The surface this binder covers mixes the exposed faces of helices with the loops beside them. It offers an oily patch, several positively charged arginines and a few acidic side chains. It belongs to the DUF5076 domain-containing protein from Xanthomonadaceae, and the binder is a nanobody, which reaches it mainly through its three variable loops, CDR1, CDR2 and CDR3. No laboratory measurements stand behind what follows: the structures and the binding effects are all computational predictions, and whether any of these designs really binds is unknown.

Target sequence: MKPLVIPPAAQRDESARQLISAWAAEKGLHCTLNIGMWHNSGRDEPASWGILLSDLARHAANALQEEYGLDSGDTLARIRQAFDMELADPTSDTTGAFNHGHS

Starting nanobody sequence: QVQLQESGGGLVQPGGSLTLSCAASGYTKSINVMGWFRQAPGKENEGVAAIIPKIGSTTYADSVKGRFTISRDNAKDTVYLRMNSLKPEDTAIYYCASVLFLRRFSPDWDYWGQGTQVTVSS

The two are predicted to dock like this:
Amino acid sequence: MKPLVIPPAAQRDESARQLISAWAAEKGLHCTLNIGMWHNSGRDEPASWGILLSDLARHAANALQEEYGLDSGDTLARIRQAFDMELADPTSDTTGAFNHGHS
Amino acid sequence: QVQLQESGGGLVQPGGSLTLSCAASGYTKSINVMGWFRQAPGKENEGVAAIIPKIGSTTYADSVKGRFTISRDNAKDTVYLRMNSLKPEDTAIYYCASVLFLRRFSPDWDYWGQGTQVTVSS
């Protein structure tokens, strides 16, 4: 089992928190999510997850530009289109677990 | 960098209404979230309401849903907490707090006001 490398910034920051662990496993996407962290601090957690997902899309677009030279603006547009279509008509169920303030 | 100033606290009878204001100053373009906390004597600080000013989304503690409304005036860098149907258990010092854009994924609140007293007593 080979998890992805912990990012250098997360290794340096002793207060770093993992927000998502996502695995392609057993014919599906299996996730552990740090649920409740924002809610328990008086924040709007659904909105915070939405903002995080937007930042992840930008991270993916940047990585694809760096690795394959894909235009990041076009890449982001294609990511958004697929995201909206899947939310409107999902092709699979979600699976996974969540973490109540544990990390 | 950011200063928060609450106002509008006071004494009110049960069933009454009060509106708190929180004016932000300083480096206000960096603010991602604003909200209200309260601390009653002998109790822990608790979140009351929060707003993301850019998009207008709000959240409330269960104990105040339907009675309190948080709102914003982005031109004035001010948020408001309209408190209706006040109860004795709403008596507390109310604090305004903010979260910086660069720290929006942290659960921490970065800046705090000095607090304003709300007392609900017959």
């Amino acid at each position: 089992m080979k998890p992805l490398v912990i990012p250098p910034a997360a290794q340096r920051d002793e207060s770093a928190r993992q927000l998502i662990s996502a695995w392609a496993a057993e014919k599906g996407l299996h996730c552990t999510l740090n649920i409740g962290m924002w809610h328990n601090s008086g924040r709007d957690e659904p909105a915070s997850w939405g903002i995080l997902l937007s930042d992840l899309a930008r991270h993916a677009a940047n990585a694809l530009q760096e690795e394959y030279g894909l235009d990041s603006g076009d890449t982001l547009a294609r990511i958004r289109q697929a995201f909206d279509m899947e939310l409107a008509d999902p092709t699979s169920d979600t699976t996974g677990a969540f973490n109540h303030g544990h990390s | 960098q950011v200063q928060l100033q609450e106002s509008g606290g006071g004494l009110v009878q049960p069933g009454g209404s009060l509106t708190l204001s929180c004016a932000a100053s300083g480096y206000t373009k960096s603010i991602n979230v604003m909200g209200w906390f309260r601390q009653a004597p002998g109790k822990e600080n608790e979140g009351v309401a929060a707003i993301i000013p850019k998009i207008g989304s709000t959240t409330y503690a269960d104990s105040v849903k339907g009675r309190f409304t948080i709102s914003r005036d982005n031109a004035k860098d001010t948020v408001y907490l309209r408190m209706n149907s006040l109860k004795p258990e709403d008596t507390a010092i109310y604090y305004c707090a903010s979260v910086l854009f660069l720290r929006r994924f942290s659960p921490d609140w970065d800046y705090w006001g000095q607090g304003t007293q709300v007392t609900v007593s017959s």

Residues are numbered sequentially along each chain. In the starting model, CDR3 does most of the work. The binder's F105 lies against W38, I51, L52 and D55 of the target, its R104 forms a salt bridge with the target's D55, and its W109 reaches S41 and R43. Each candidate below changes the parent sequence, meaning the best design so far, and is compared with it.

The first candidate carries N32F, a substitution in CDR1. It scores above the parent sequence, so F32 is kept. N32 has no steady contact with the target, whereas F32 packs against the target's I51. A likely reason is that a large aromatic ring suits this oily spot better than a small polar side chain.

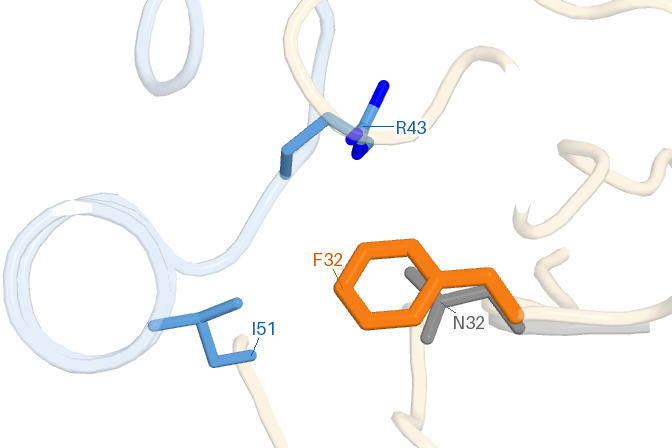
N32F in close-up, with the old side chain in gray, the new one in orange and the target's R43 and I51 in blue. Each close-up shows one of several predicted models, with close polar atoms joined by dashes; the text goes by what most predictions agree on, which may be fewer bonds.

Next comes S106F, in CDR3. This candidate also scores above its parent, and F106 is carried forward. The backbone at 106 hydrogen-bonds to the target's R43 before and after the change. What is new is the side chain's packing on the target's S15, probably because phenylalanine is big enough to cover surface that serine leaves open.

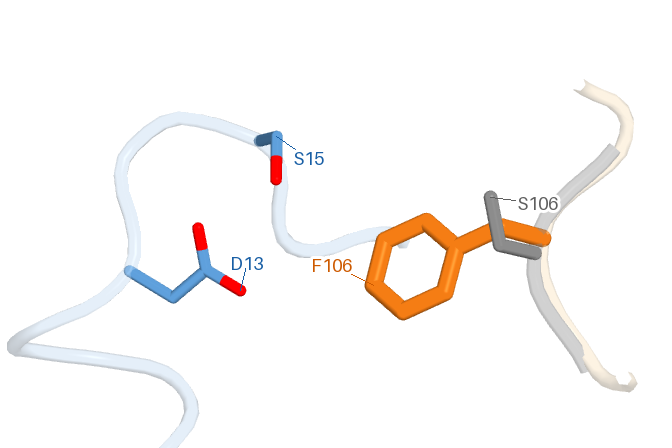
S106F in close-up, with the target's D13 and S15.

The third candidate tests D108R, also in CDR3. The substitution is expected to hurt, and D108 stays. Both side chains only graze the target's R43, so the contacts themselves hardly change. Charge offers a plausible explanation: arginine brings a positive group to a region where the target already shows R43 and R17.

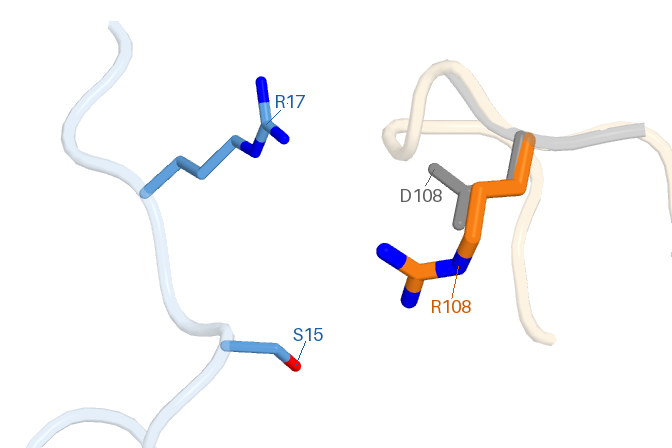
D108R in close-up, with the target's S15 and R17.

A triple candidate follows, combining V33E in CDR1 with F105Q and W109E in CDR3. It scores far below the parent sequence, and none of the three is kept. In the parent, V33 packs on the target's R43, F105 fills the patch around W38, I51, L52 and D55, and W109 hydrogen-bonds to the backbone of S41 while packing on R43. The model gives no trustworthy placement for the variant, so its new contacts can't be read. Three polar or charged replacements for oily side chains may together weaken the interface, but the blame can't be divided among them.

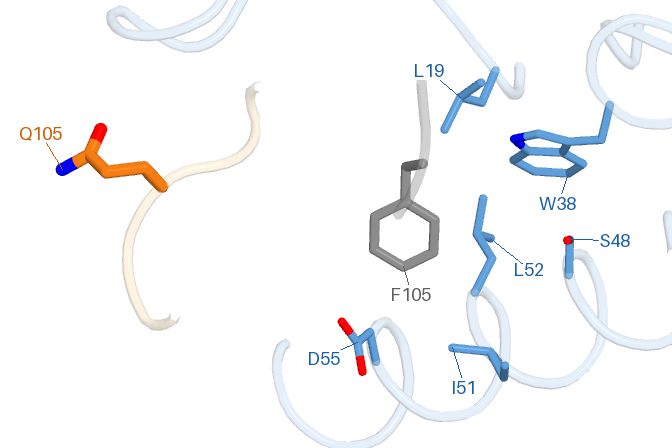
F105Q from the triple candidate, laid onto the earlier design's pose, with the target's L19, W38, S48, I51, L52 and D55.

Another triple joins F32Y in CDR1, A50N in CDR2 and F105M in CDR3. It scores below the parent, which remains unchanged. Y32 still packs on the target's I51, and N50 gains a hydrogen bond to the backbone of G42. M105 keeps its backbone bond to W38 and its packing on W38, I51 and L52, but loses contact with D55. Elsewhere, the binder's R104 gains packing on I51, while T59 loses R43 and F106 loses S15. The losses may outweigh the gains, though no single substitution can be held responsible.

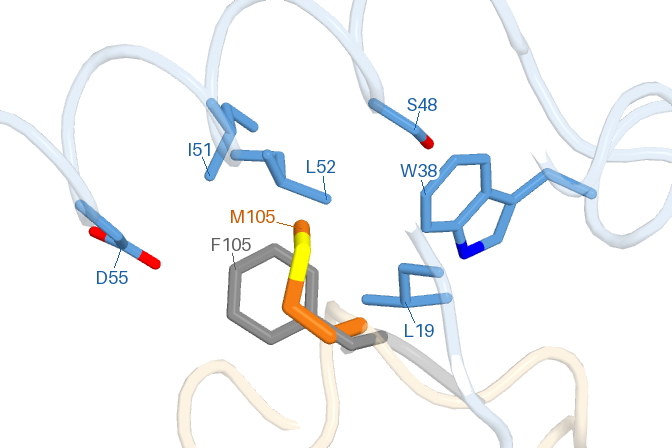
F105M from the triple candidate, with the target's L19, W38, S48, I51, L52 and D55.

F105H changes that same CDR3 position alone. The predicted effect is a large loss, and F105 stays. Phenylalanine packs on the target's W38, I51, L52 and D55, but the histidine variant has no dependable modelled pose to compare with it. Histidine is aromatic too, so the likelier problem is its polarity against a mostly oily patch.

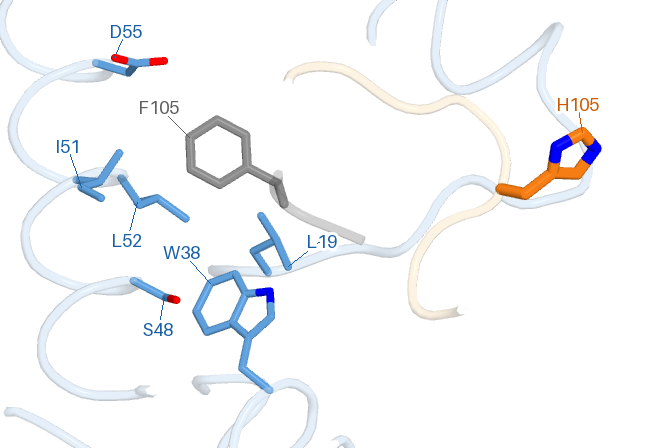
F105H laid onto the earlier design's pose, with the target's L19, W38, S48, I51, L52 and D55.

With F106N, the candidate puts a small polar side chain at 106 in CDR3. It is expected to hurt, so F106 remains. The backbone hydrogen bond to the target's R43 survives, but packing on S15 disappears. That suggests the bulk of the phenylalanine side chain matters here, beyond what the backbone provides.

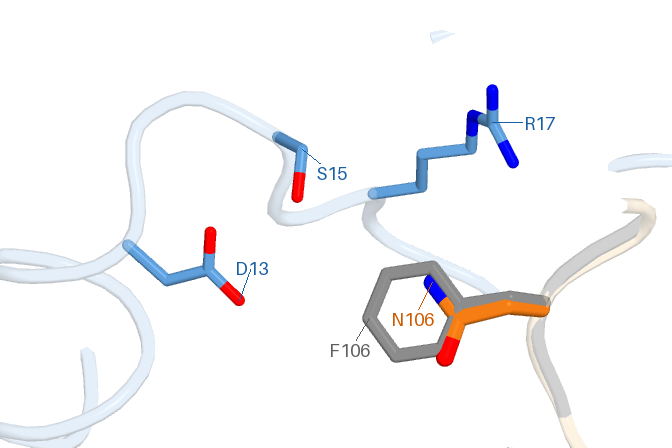
F106N in close-up, with the target's D13, S15 and R17.

W109Q, near the end of CDR3, is tried by itself. The candidate scores far below the parent sequence, and W109 is retained. Tryptophan hydrogen-bonds through its side chain to the backbone of the target's S41 and also packs on R43. Glutamine's pose is too uncertain to compare. It can still form hydrogen bonds, so the loss of the broad aromatic surface is a reasonable suspect.

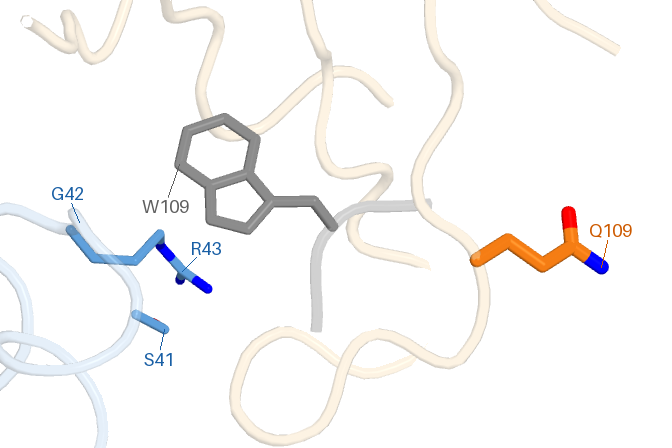
W109Q laid onto the earlier design's pose, with the target's S41, G42 and R43.

Three substitutions arrive together next: F32Y in CDR1, with R104K and D108G in CDR3. The candidate scores level with the parent, and none is adopted. Y32 keeps its packing on the target's I51. K104 keeps the salt bridge with D55 and the backbone bond to R43, and adds a backbone bond to W38 and packing on I51, though it sits near the like-charged R58. G108 gains backbone bonds to S41 and R43. Against this, V33 loses its packing on R43, and the backbone bonds from F105 to W38 and from P107 to S41 are lost. Gains and losses may roughly cancel, and lysine's positive charge plausibly preserves the pairing with D55.

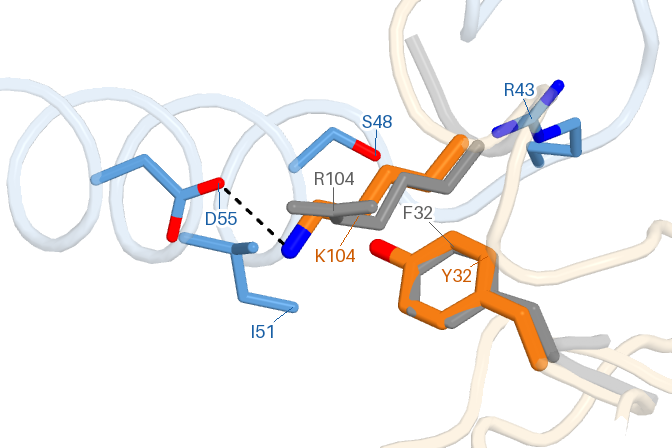
R104K and F32Y in close-up, with the target's R43, S48, I51 and D55.

P107K replaces a proline in CDR3. A large predicted loss follows, and P107 stays. Proline packs on the target's R17 and M37 and makes a backbone bond to S41. Lysine keeps M37 and the backbone bond and touches the target's S103, but gives up R17, while V33 loses R43. One possible reason is charge, since lysine and R17 are both positive.

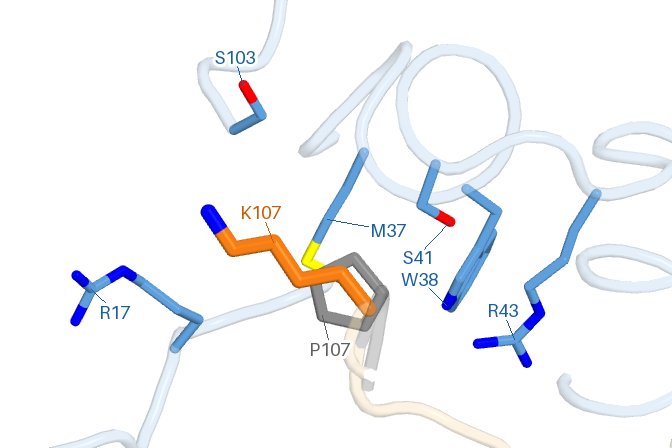
P107K in close-up, with the target's R17, M37, W38, S41, R43 and S103.

R104M swaps a charged CDR3 side chain for an oily one. The candidate scores below the parent, so R104 is kept. M104 retains the backbone bond to the target's R43, adds one to W38, and packs on W38, S48 and I51. F32, F106 and P107 also pick up contacts, with W38, R17 and R43 respectively. However, the salt bridge with D55 is gone, and F105 loses its backbone bond to W38 and its packing on I51 and D55. Methionine has no charge to pair with D55, which probably costs more than the added packing returns.

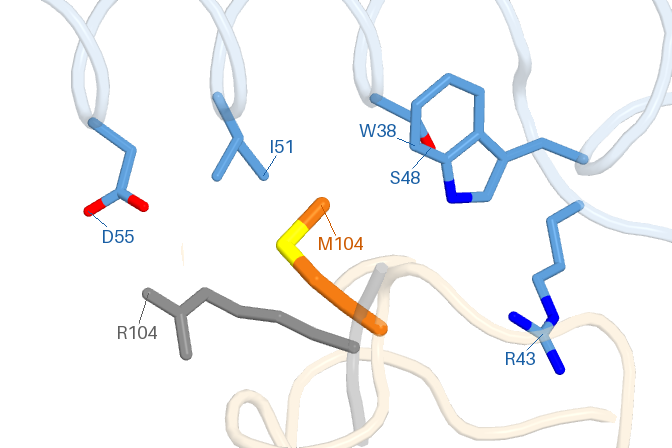
R104M in close-up, with the target's W38, R43, S48, I51 and D55.

I52T is a single substitution in CDR2. It makes no real difference to the score, and the parent sequence stands. I52 makes only light contact with the target's A47 and I51, and T52 makes no steady contact at all. Little contact was there to lose, which may be why the change matters so little.

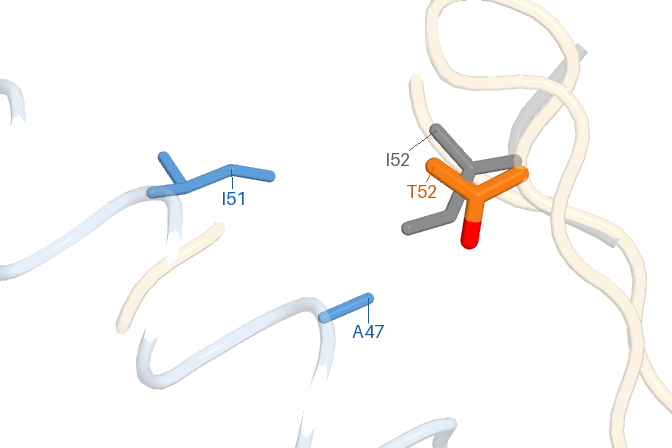
I52T in close-up, with the target's A47 and I51.

I52E and T59I in CDR2 are combined with F106M in CDR3. Together they are expected to hurt, and all three are dropped. E52 loses the light touch on the target's A47 and I51. I59 still packs on R43 and D44, and M106 still packs on S15 and keeps its backbone bond to R43. Elsewhere, V33 loses R43. These modest changes don't clearly explain the lower score, and no one substitution can be singled out.

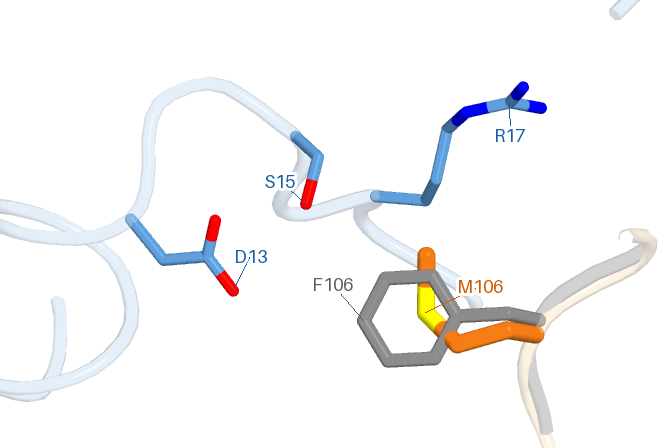
F106M from the triple candidate, with the target's D13, S15 and R17.

The following candidate carries K29S in CDR1, A50T in CDR2 and D108E in CDR3. It scores above the parent sequence, and all three substitutions are carried forward. Position 29 has no steady target contact before or after. T50 lightly touches the target's G42 and D44, where A50 grazed only G42. E108 forms a salt bridge with R17, and F106 now packs on R17 as well. T59 loses R43, and P107 loses its backbone bond to S41. The new pairing of opposite charges is an attractive explanation, but the three changes were not tested apart.

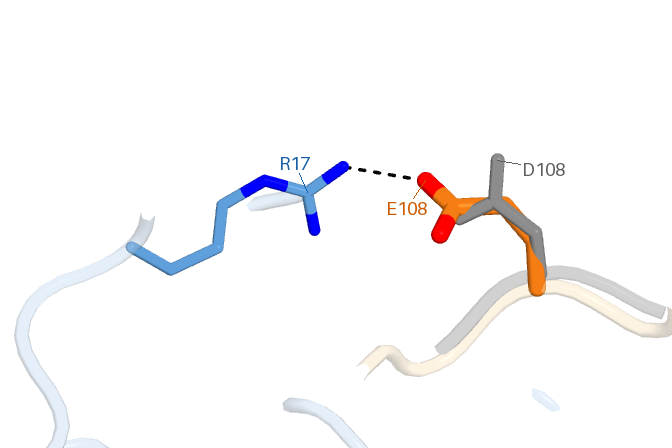
D108E from the triple candidate, with the target's R17.

S57N in CDR2 is joined by P107Y and E108Q in CDR3. This candidate scores far below the new parent, and none of its changes is kept. N57 trades the hydrogen bond to the target's D44 for packing on A47. Y107 keeps M37 and gains a backbone bond to S41, but loses R17. Q108 gives up the salt bridge with R17 and merely grazes R43, while F106 loses both S15 and R17. Uncharged glutamine can't replace glutamate's charge pairing, though how much each substitution contributes is unresolved.

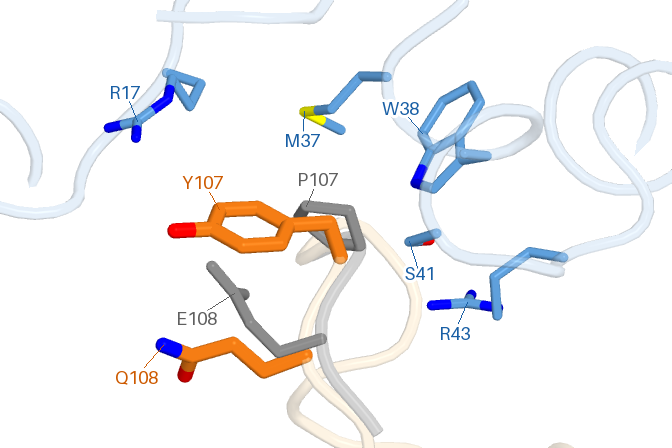
P107Y and E108Q in close-up, with the target's R17, M37, W38, S41 and R43.

T58A and T59V, both in CDR2, are paired with E108T in CDR3. The combination is expected to hurt, and the parent is unchanged. A58 still grazes the target's D44, and V59 still packs on it. T108 loses the salt bridge with R17, leaving a faint touch on R43, and F106 loses R17. There are gains too: T50 bonds to the backbone of G42, F105 packs on L19, and P107 regains its backbone bond to S41. Losing the charge pair at 108 may matter most, but the combination can't prove it.

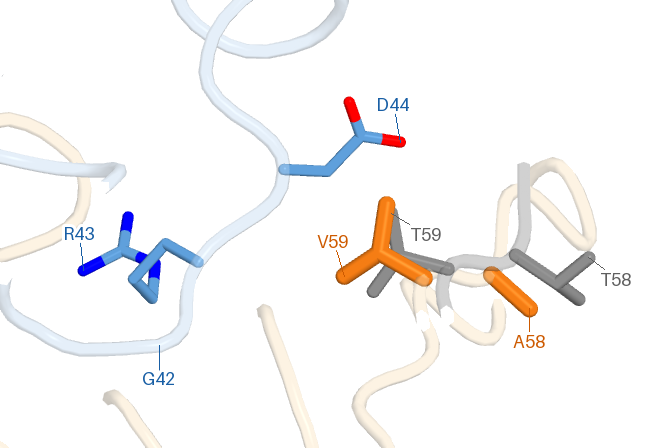
T59V and T58A in close-up, with the target's G42, R43 and D44.

P107S returns to the CDR3 proline, alone this time. It scores far below the parent, and P107 is kept. S107 still packs on the target's M37, hydrogen-bonds to R17 and gains a backbone bond to S41. F105 adds packing on L19 and F106 a backbone bond to W38, while F106 loses R17. The contacts don't account for so large a drop. Proline's rigidity may help hold the loop in shape, something a contact list would not show.

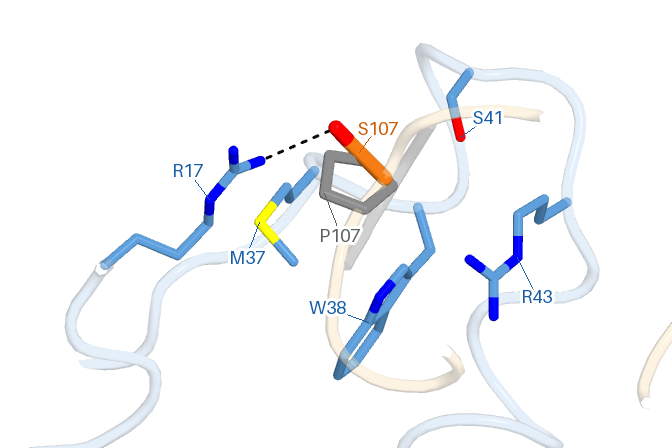
P107S in close-up, with the target's R17, M37, W38, S41 and R43.

S57D places an acidic side chain in CDR2. The candidate scores below the parent sequence, so S57 remains. Serine hydrogen-bonds to the target's D44, while D57 sits close to that same residue with a matching negative charge. Repulsion between the two is the likely reason.

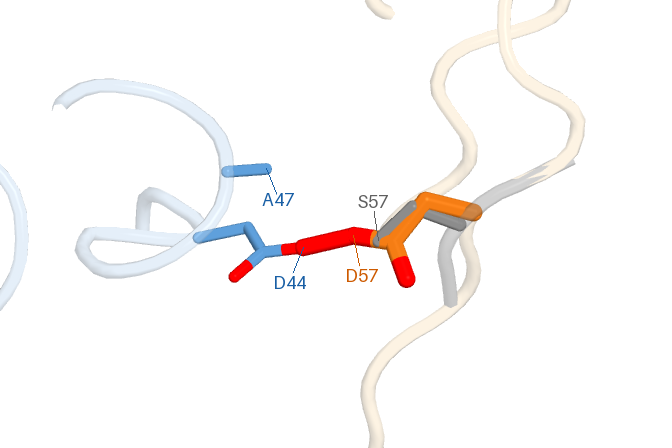
S57D in close-up, with the target's D44 and A47.

The best design overall therefore carries N32F, S106F, K29S, A50T and D108E, and it scores far above the starting nanobody. Its modelled interface deserves moderate confidence.

Final nanobody sequence: QVQLQESGGGLVQPGGSLTLSCAASGYTSSIFVMGWFRQAPGKENEGVATIIPKIGSTTYADSVKGRFTISRDNAKDTVYLRMNSLKPEDTAIYYCASVLFLRRFFPEWDYWGQGTQVTVSS

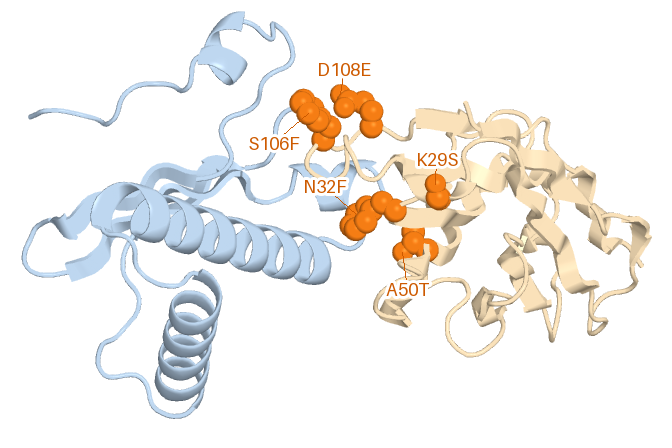
The whole final complex, with the target in pale blue, the binder in pale orange and the side chains that differ from the start as orange spheres.

What the predictions favor is an oily, aromatic core with well-placed charges around it. At the center, position 105 wants phenylalanine against the target's W38, I51, L52 and D55. Histidine alone is strongly disfavored there, and glutamine and methionine appear only in combinations that score lower. Position 109 wants tryptophan for S41 and R43, since glutamine alone costs a great deal. Phenylalanine is favored over asparagine at 32, where tyrosine keeps the contact with I51 but is never tested alone. It is also favored at 106 over both serine and asparagine.

Charge matters at the edges. Position 104 should stay positive to pair with D55: methionine hurts, while lysine holds level within a combination. At 108, arginine is best avoided near R17 and R43, and glutamate looks promising, though its benefit was never isolated. Position 57 suits serine, which can bond to D44, and an acidic residue there should be avoided.

Proline at 107 deserves protection, as lysine and serine each cause a large predicted loss, and tyrosine fares no better in company. Position 52 seems more forgiving, at least toward threonine. The roles of positions 29, 50 and 59 remain open, because their substitutions were only tried alongside others.